Editing a nanobody against a DUF4164 protein

A lone tyrosine stands out on a helical face of the target, a DUF4164 domain-containing protein from Hyphomicrobiales. Around it lie histidines, charged residues and small nonpolar patches. All structures and effects here are computed, not measured, and each comparison rests on how a predicted interface is rated.

Target: MGRRLTADNKGEKTMTIKESLSELRGRIDDLQKRLGDKESEFSKDERVPAEHRAKVDAMQAQAEAVKEKLPTEENSVWDAVKHEVQRDMDALAQDFEHTVSYIDAHFREQK

Starting nanobody: EVQLVESGGGVVQPGGSLRLSCAASGFTVSKSVMYWYRQAAGIERELIASILISGLTDYVKSVKGRFTISRDNSENTMYLQMNSLRAEDTGLYYCATFPEDPETGTFDEHWGQGTLVTVSS

Modelled complex:
Amino acid sequence: MGRRLTADNKGEKTMTIKESLSELRGRIDDLQKRLGDKESEFSKDERVPAEHRAKVDAMQAQAEAVKEKLPTEENSVWDAVKHEVQRDMDALAQDFEHTVSYIDAHFREQK
Amino acid sequence: EVQLVESGGGVVQPGGSLRLSCAASGFTVSKSVMYWYRQAAGIERELIASILISGLTDYVKSVKGRFTISRDNSENTMYLQMNSLRAEDTGLYYCATFPEDPETGTFDEHWGQGTLVTVSS
């Protein structure tokens, strides 16, 4: 099995063990920015069908919904919701990476 | 080995309903982005619905409000409930998933064989 070369290791990939509220919120904020950047990029590319662009818009709404589950500080609410929100964030991040890669490979690919 | 097997297609009158199933093996449906495509004669396959890992669903305009994608994680199966069927819905319906190979960054394409839906007018 070969070593994977990716930029993913620049960010924090695993959040389930020690992630603070501030770190989780930061990851959500970063995803929201990346979603906005990709929505803008895809809206300018005629090769990207409207239904795939709409998926990016829906993920933006979902990211906001996930962020709204978070309390403002690490209290009993945080203790109660952190694993659910971490799981939701992980799913959304994977959905984003897949969707971008899918669009790139099927409509925009350069090899 | 990834396999997808569609079922549930048939002949139905306009306004009728069908439920398509996509039985999956070799991967976990709830951990994958899953798609329904359809292909009418002489036309390229078109994406009609998707369900994301998060559970978010999305539909093209022509089926939104009439079709519902869902999944049953205990059966590792995805569904497409099709209501208010129209003649233009006639075609071969495929489920698909496109896992990314983390080593290469390329996608494998996994398609079922398709299940035929005929809406006779």

Numbering runs sequentially along each chain, not by an antibody scheme. At the start, the binder's CDR2 loop lies against target residues including Lys55, Met59 and Asp95, while CDR1 and CDR3 meet the target's His98 and Tyr102. Each design is made from, and compared with, the best one so far, called the template.

What happens with Leu52 to Phe, Asp58 to Phe and Glu100 to Arg in the binder? Leu52 rests on the target's Lys55 and Asp95, Asp58 grazes its Glu51, Ala54 and Lys55, and Glu100 hydrogen-bonds to its Ser101.

Result: This design is expected to be a stronger binder and becomes the template. Phe52 additionally reaches the target's Met59 and His98, Phe58 lies against its Lys55 and Ala58, and Arg100 only brushes its Ser101. Binder Ser54 settles against target Ala91 and Leu92, while hydrogen bonds to target Lys55 and Gln62 disappear. The rings probably cover more nonpolar surface, though the credit cannot be divided among the edits.

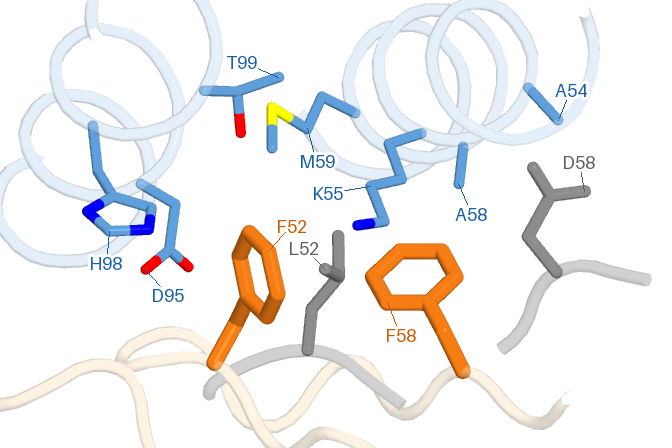
Leu52 to Phe and Asp58 to Phe (old side chains gray, new orange), with target Lys55, Ala58, Met59, Asp95 and His98 in blue. The close-ups each come from a single predicted structure, whose polar contacts are dashed; a bond that most other predictions lack is treated as absent in the text.

How do Val33 to Thr, Leu56 to Ser and Phe98 to Tyr fare? Val33 touches the target's His98, Leu56 its Ala58 and Met59, and Phe98 its Tyr102.

Result: The edits are predicted to weaken binding greatly, and no reliable complex emerges. Each puts a hydroxyl into a nonpolar contact, which may be costly to bury, but any of them could be responsible.

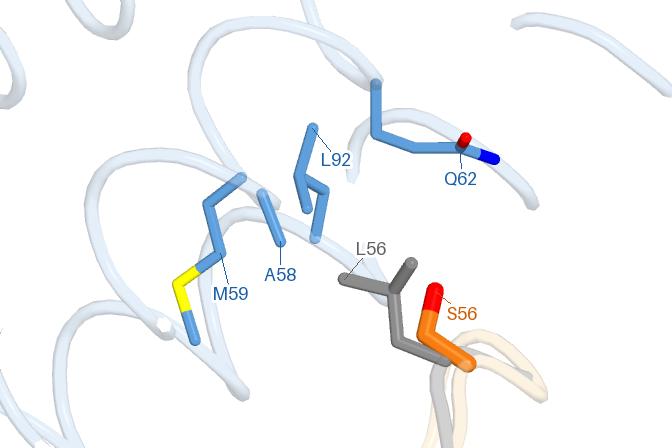
Leu56 to Ser, overlaid on the template's pose, near target Ala58, Met59, Gln62 and Leu92.

What does Thr57 to Ile do? This CDR2 threonine makes no lasting contact with the target.

Result: A much stronger binder is expected, and Ile57 joins the template. It makes no lasting contact either, so the contacts do not explain the gain.

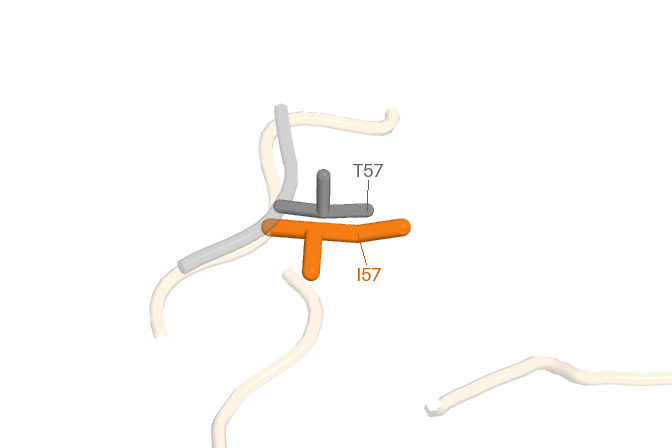
Thr57 to Ile, with no target residue near enough to draw.

What about Asp108 to Thr? Asp108, in CDR3, has no steady partner on the target.

Result: Predicted binding is about the same, and the template stays. Thr108 also finds no partner, suggesting that this charge matters little.

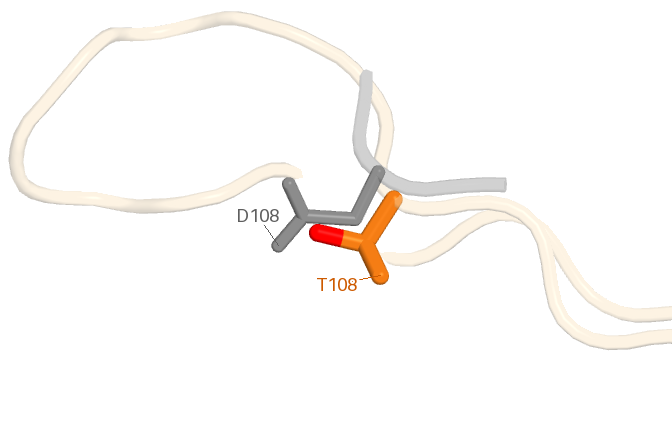
Asp108 to Thr, with no target residue within drawing range.

What follows from Ile57 to Thr, Phe58 to Asp and Pro99 to Asp? Phe58 rests on the target's Lys55 and Ala58, while Ile57 and CDR3's Pro99 lack steady contacts.

Result: The combination is predicted to weaken binding and is set aside. Asp58 keeps target Lys55 but loses Ala58, and neighbouring binder residues lose contacts with target Met59, Ala91 and His98. Undoing two earlier edits plausibly contributes, though Asp99 may too.

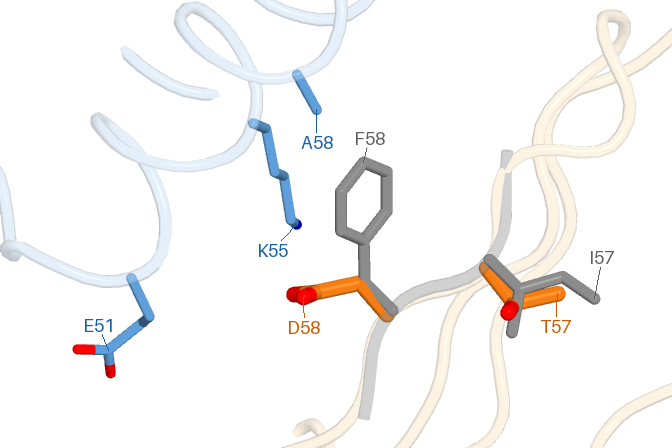
Phe58 to Asp and Ile57 to Thr, with target Glu51, Lys55 and Ala58.

How does Ser32 to Ala compare? Ser32 sits in CDR1 without consistently touching the target.

Result: Expected binding is essentially unchanged, so Ser32 stays. Ala32 gains no contact, although the pose shifts and binder Ser54 and Leu56 reach the target's Gln62. Extra contacts need not mean a better design.

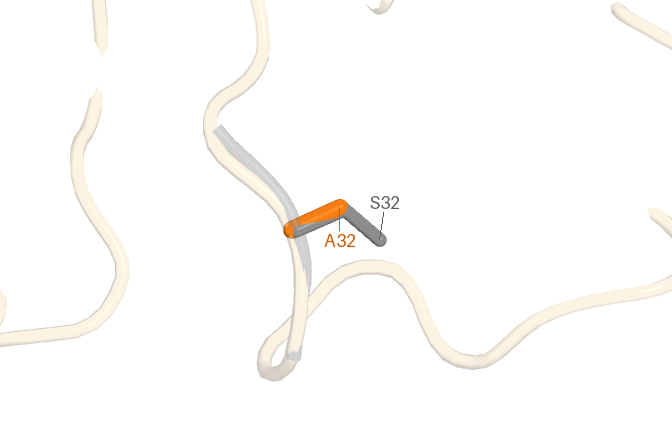
Ser32 to Ala, with no target residue close enough to show.

What comes of Ile53 to Ala? In CDR2, Ile53 lies against the target's Ala91 and Gln94, and its backbone hydrogen-bonds to the target's Asp95.

Result: This design is expected to be a much weaker binder and cannot be placed on the target with confidence. A methyl group is probably too small to fill isoleucine's space against the helix.

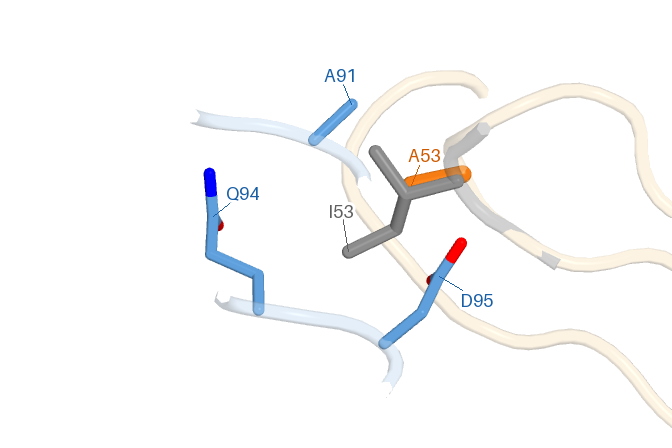
Ile53 to Ala, overlaid on the template's pose, beside target Ala91, Gln94 and Asp95.

What do Phe52 to Arg, Ser54 to Gly and Arg100 to Lys bring? Phe52 touches the target's Lys55, Met59, Asp95 and His98. Ser54 meets target Ala91 and Leu92 and hydrogen-bonds to Asp95 through both side chain and backbone. Arg100 skims target Ser101.

Result: Together they are predicted to weaken binding sharply, leaving the pose uncertain. Likely causes include a positive charge beside target Lys55 and the loss of serine's hydroxyl, but this design cannot separate them.

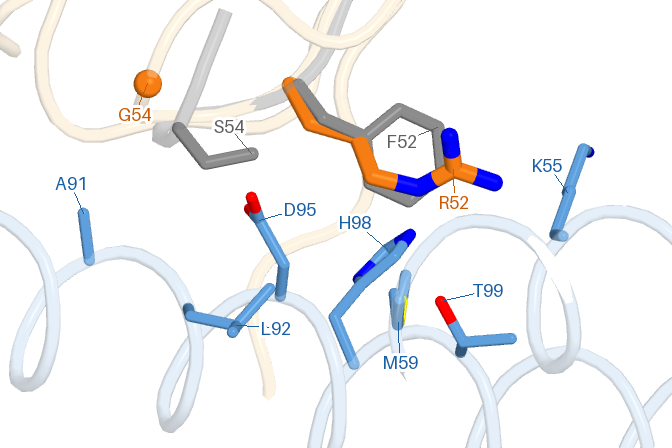
Phe52 to Arg and Ser54 to Gly, overlaid on the template's pose, with target Lys55, Met59, Ala91, Leu92, Asp95 and His98.

What is the effect of Tyr35 to His? This CDR1 tyrosine hydrogen-bonds to the target's His98 and presses against both that residue and Tyr102.

Result: A weaker binder is expected. His35 merely grazes target Lys55, and the hydrogen bond from binder Tyr37 to target Tyr102 is among the contacts lost. Binder Phe58 gains target Glu51 and Ala54 without making up the difference. Histidine seems too short to bridge the two target rings.

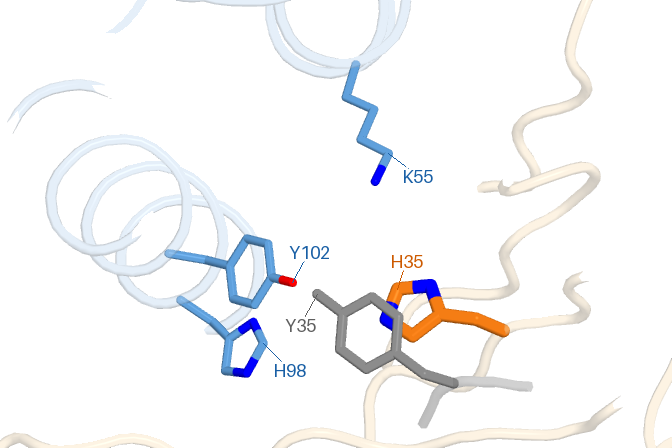
Tyr35 to His, with target Lys55, His98 and Tyr102.

How does Ile53 to Leu fare? The template's Ile53 contacts target Ala91 and Gln94, with a backbone hydrogen bond to Asp95.

Result: The edit is predicted to weaken binding. Leu53 keeps those contacts, and binder Ser54 and Leu56 add target Gln62, so the contacts offer no clear reason. Given the alanine result, both the bulk and the branching of isoleucine may matter.

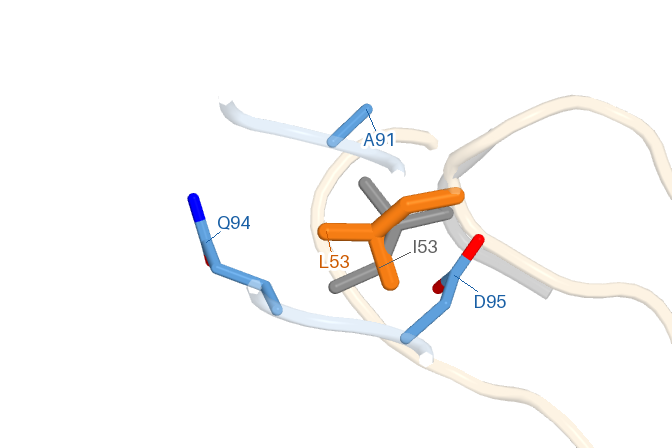
Ile53 to Leu, beside target Ala91, Gln94 and Asp95.

What happens with Thr106 to Ser? Thr106, in CDR3, holds no steady contact with the target.

Result: The design is expected to bind about as well as the template, which is retained. Ser106 has no steady contact either, and the missing methyl group appears dispensable.

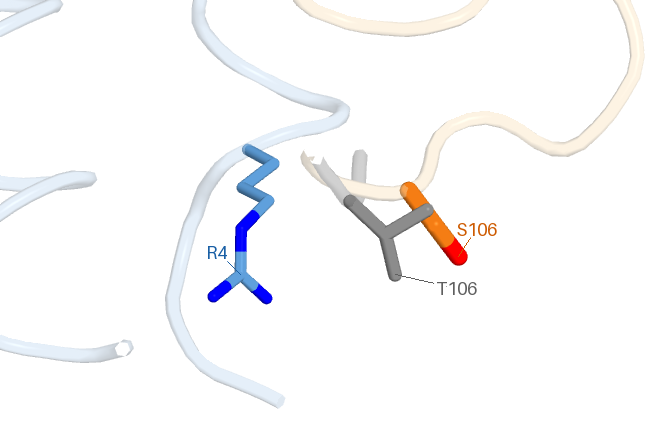
Thr106 to Ser, with target Arg4.

What does Phe58 to Asp do alone? The ring lies on the target's Lys55 and Ala58.

Result: A far weaker binder is expected, with no dependable pose. This patch apparently prefers a ring against alanine and lysine's hydrocarbon stem to a negative charge near target Glu51. The same edit cost less alongside Thr57 and Asp99, so effects may not simply add.

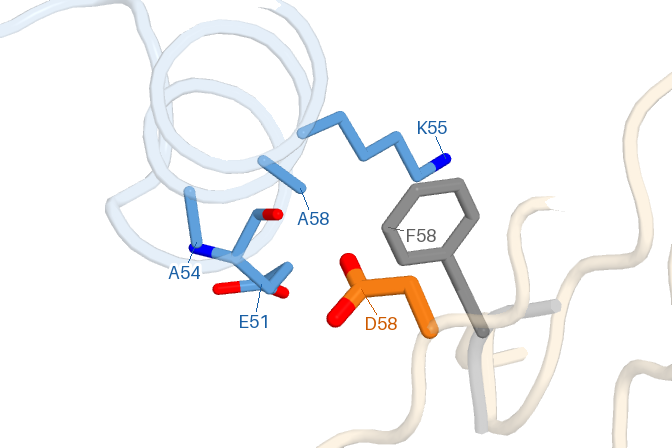
Phe58 to Asp, with target Glu51, Ala54, Lys55 and Ala58.

What about Ser50 to Trp? This CDR2 serine only brushes the target's Lys55.

Result: Tryptophan is predicted to weaken binding greatly, and the nanobody has no convincing placement. There is probably too little room for so large a ring.

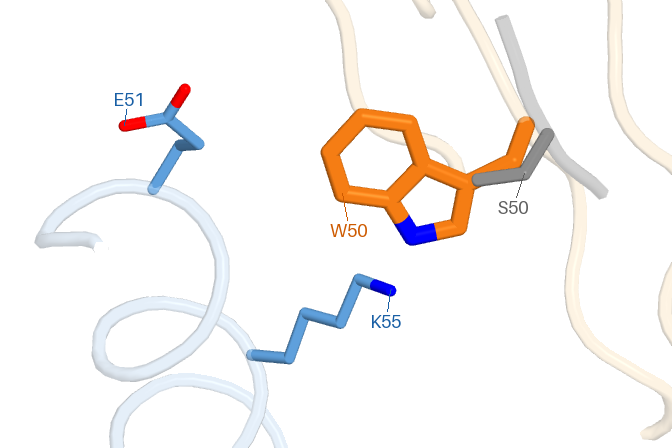
Ser50 to Trp, near target Glu51 and Lys55.

What comes of Pro99 to Arg? Pro99 sits in CDR3 with no regular target contact.

Result: This design is expected to be a stronger binder and becomes the template. Arg99 has no steady partner, but binder Phe98 now reaches target His106, while binder Phe52 loses target His98. Replacing proline may let the loop settle differently, though the contacts leave the cause open.

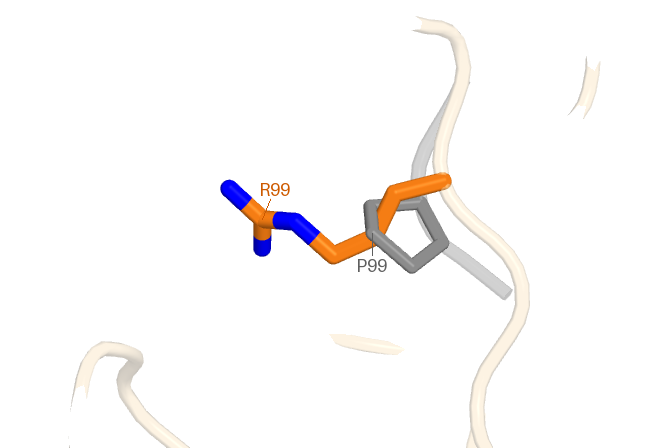
Pro99 to Arg, with no target residue near enough to appear.

How does Tyr35 to Ile compare? Tyr35 lies against the target's His98 and Tyr102, hydrogen-bonding to the former.

Result: The edit is predicted to weaken binding severely, and no trustworthy pose remains. Like histidine, isoleucine lacks tyrosine's reach, and it also gives up the ring and side-chain hydrogen bonding, which may explain the larger loss.

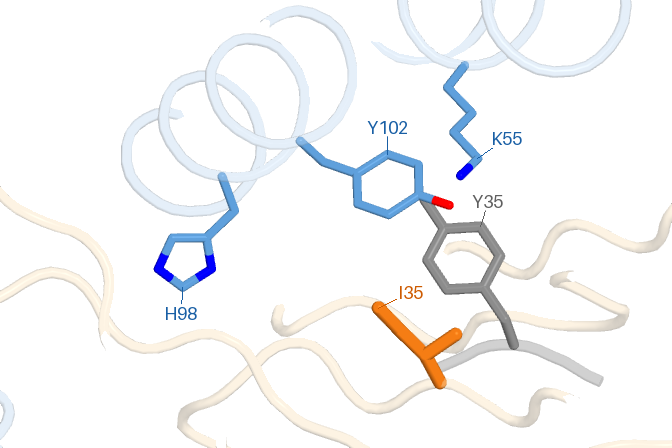
Tyr35 to Ile, with target Lys55, His98 and Tyr102.

What follows from Tyr35 to Leu, Ile53 to Tyr and Phe107 to Trp? Tyr35 meets the target's His98 and Tyr102, and Ile53 its Ala91, Gln94 and Asp95. Phe107, in CDR3, covers target His98, Ser101, Tyr102 and Ala105.

Result: A much weaker binder is expected, with its placement unresolved. Positions 35 and 53 have both resisted other replacements, so the loss cannot be pinned on Trp107.

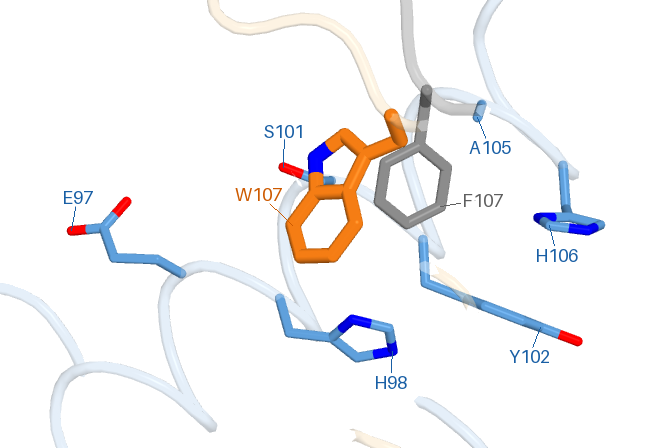
Phe107 to Trp, overlaid on the template's pose, with target His98, Ser101, Tyr102, Ala105 and His106.

The best design carries Leu52 to Phe, Thr57 to Ile, Asp58 to Phe, Pro99 to Arg and Glu100 to Arg. It is expected to be a much stronger binder than the starting nanobody, and its interface is modelled with confidence.

Final nanobody: EVQLVESGGGVVQPGGSLRLSCAASGFTVSKSVMYWYRQAAGIERELIASIFISGLIFYVKSVKGRFTISRDNSENTMYLQMNSLRAEDTGLYYCATFRRDPETGTFDEHWGQGTLVTVSS

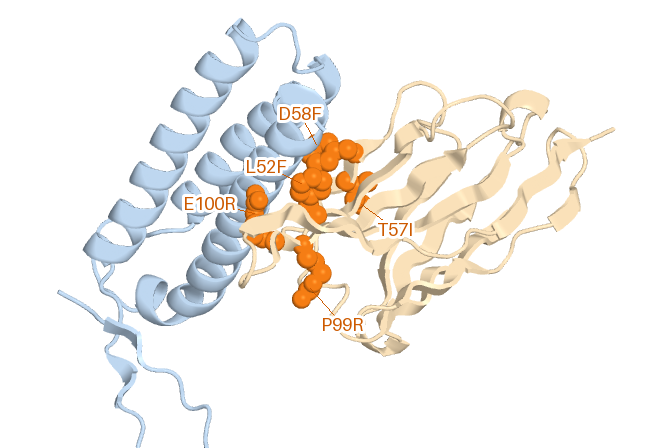
The final complex, with the target pale blue, the binder pale orange and side chains that differ from the start as orange spheres.

The predictions favor a binder that surrounds the target's His98 and Tyr102 with aromatic side chains. Binder Tyr35 has the clearest support, probably because it offers both a ring and a far-reaching hydroxyl. Val33, framework Tyr37, Phe98 and Phe107 complete this part of the binder, and Arg100 hydrogen-bonds to target Ser101, although none of these is tested alone.

In CDR2, the predictions favor Phe52 and Phe58 around target Lys55, Leu56 on target Ala58 and Met59, and Ile53 and Ser54 hydrogen-bonded to target Asp95. Of these, single edits support Ile53 and Phe58. The binder's Ile57 and Arg99 are also favored despite lacking steady contacts. In the binder, the predictions argue against a bulky ring at 50, a negative charge at 58, a smaller or differently branched side chain at 53, and a shorter substitute for Tyr35.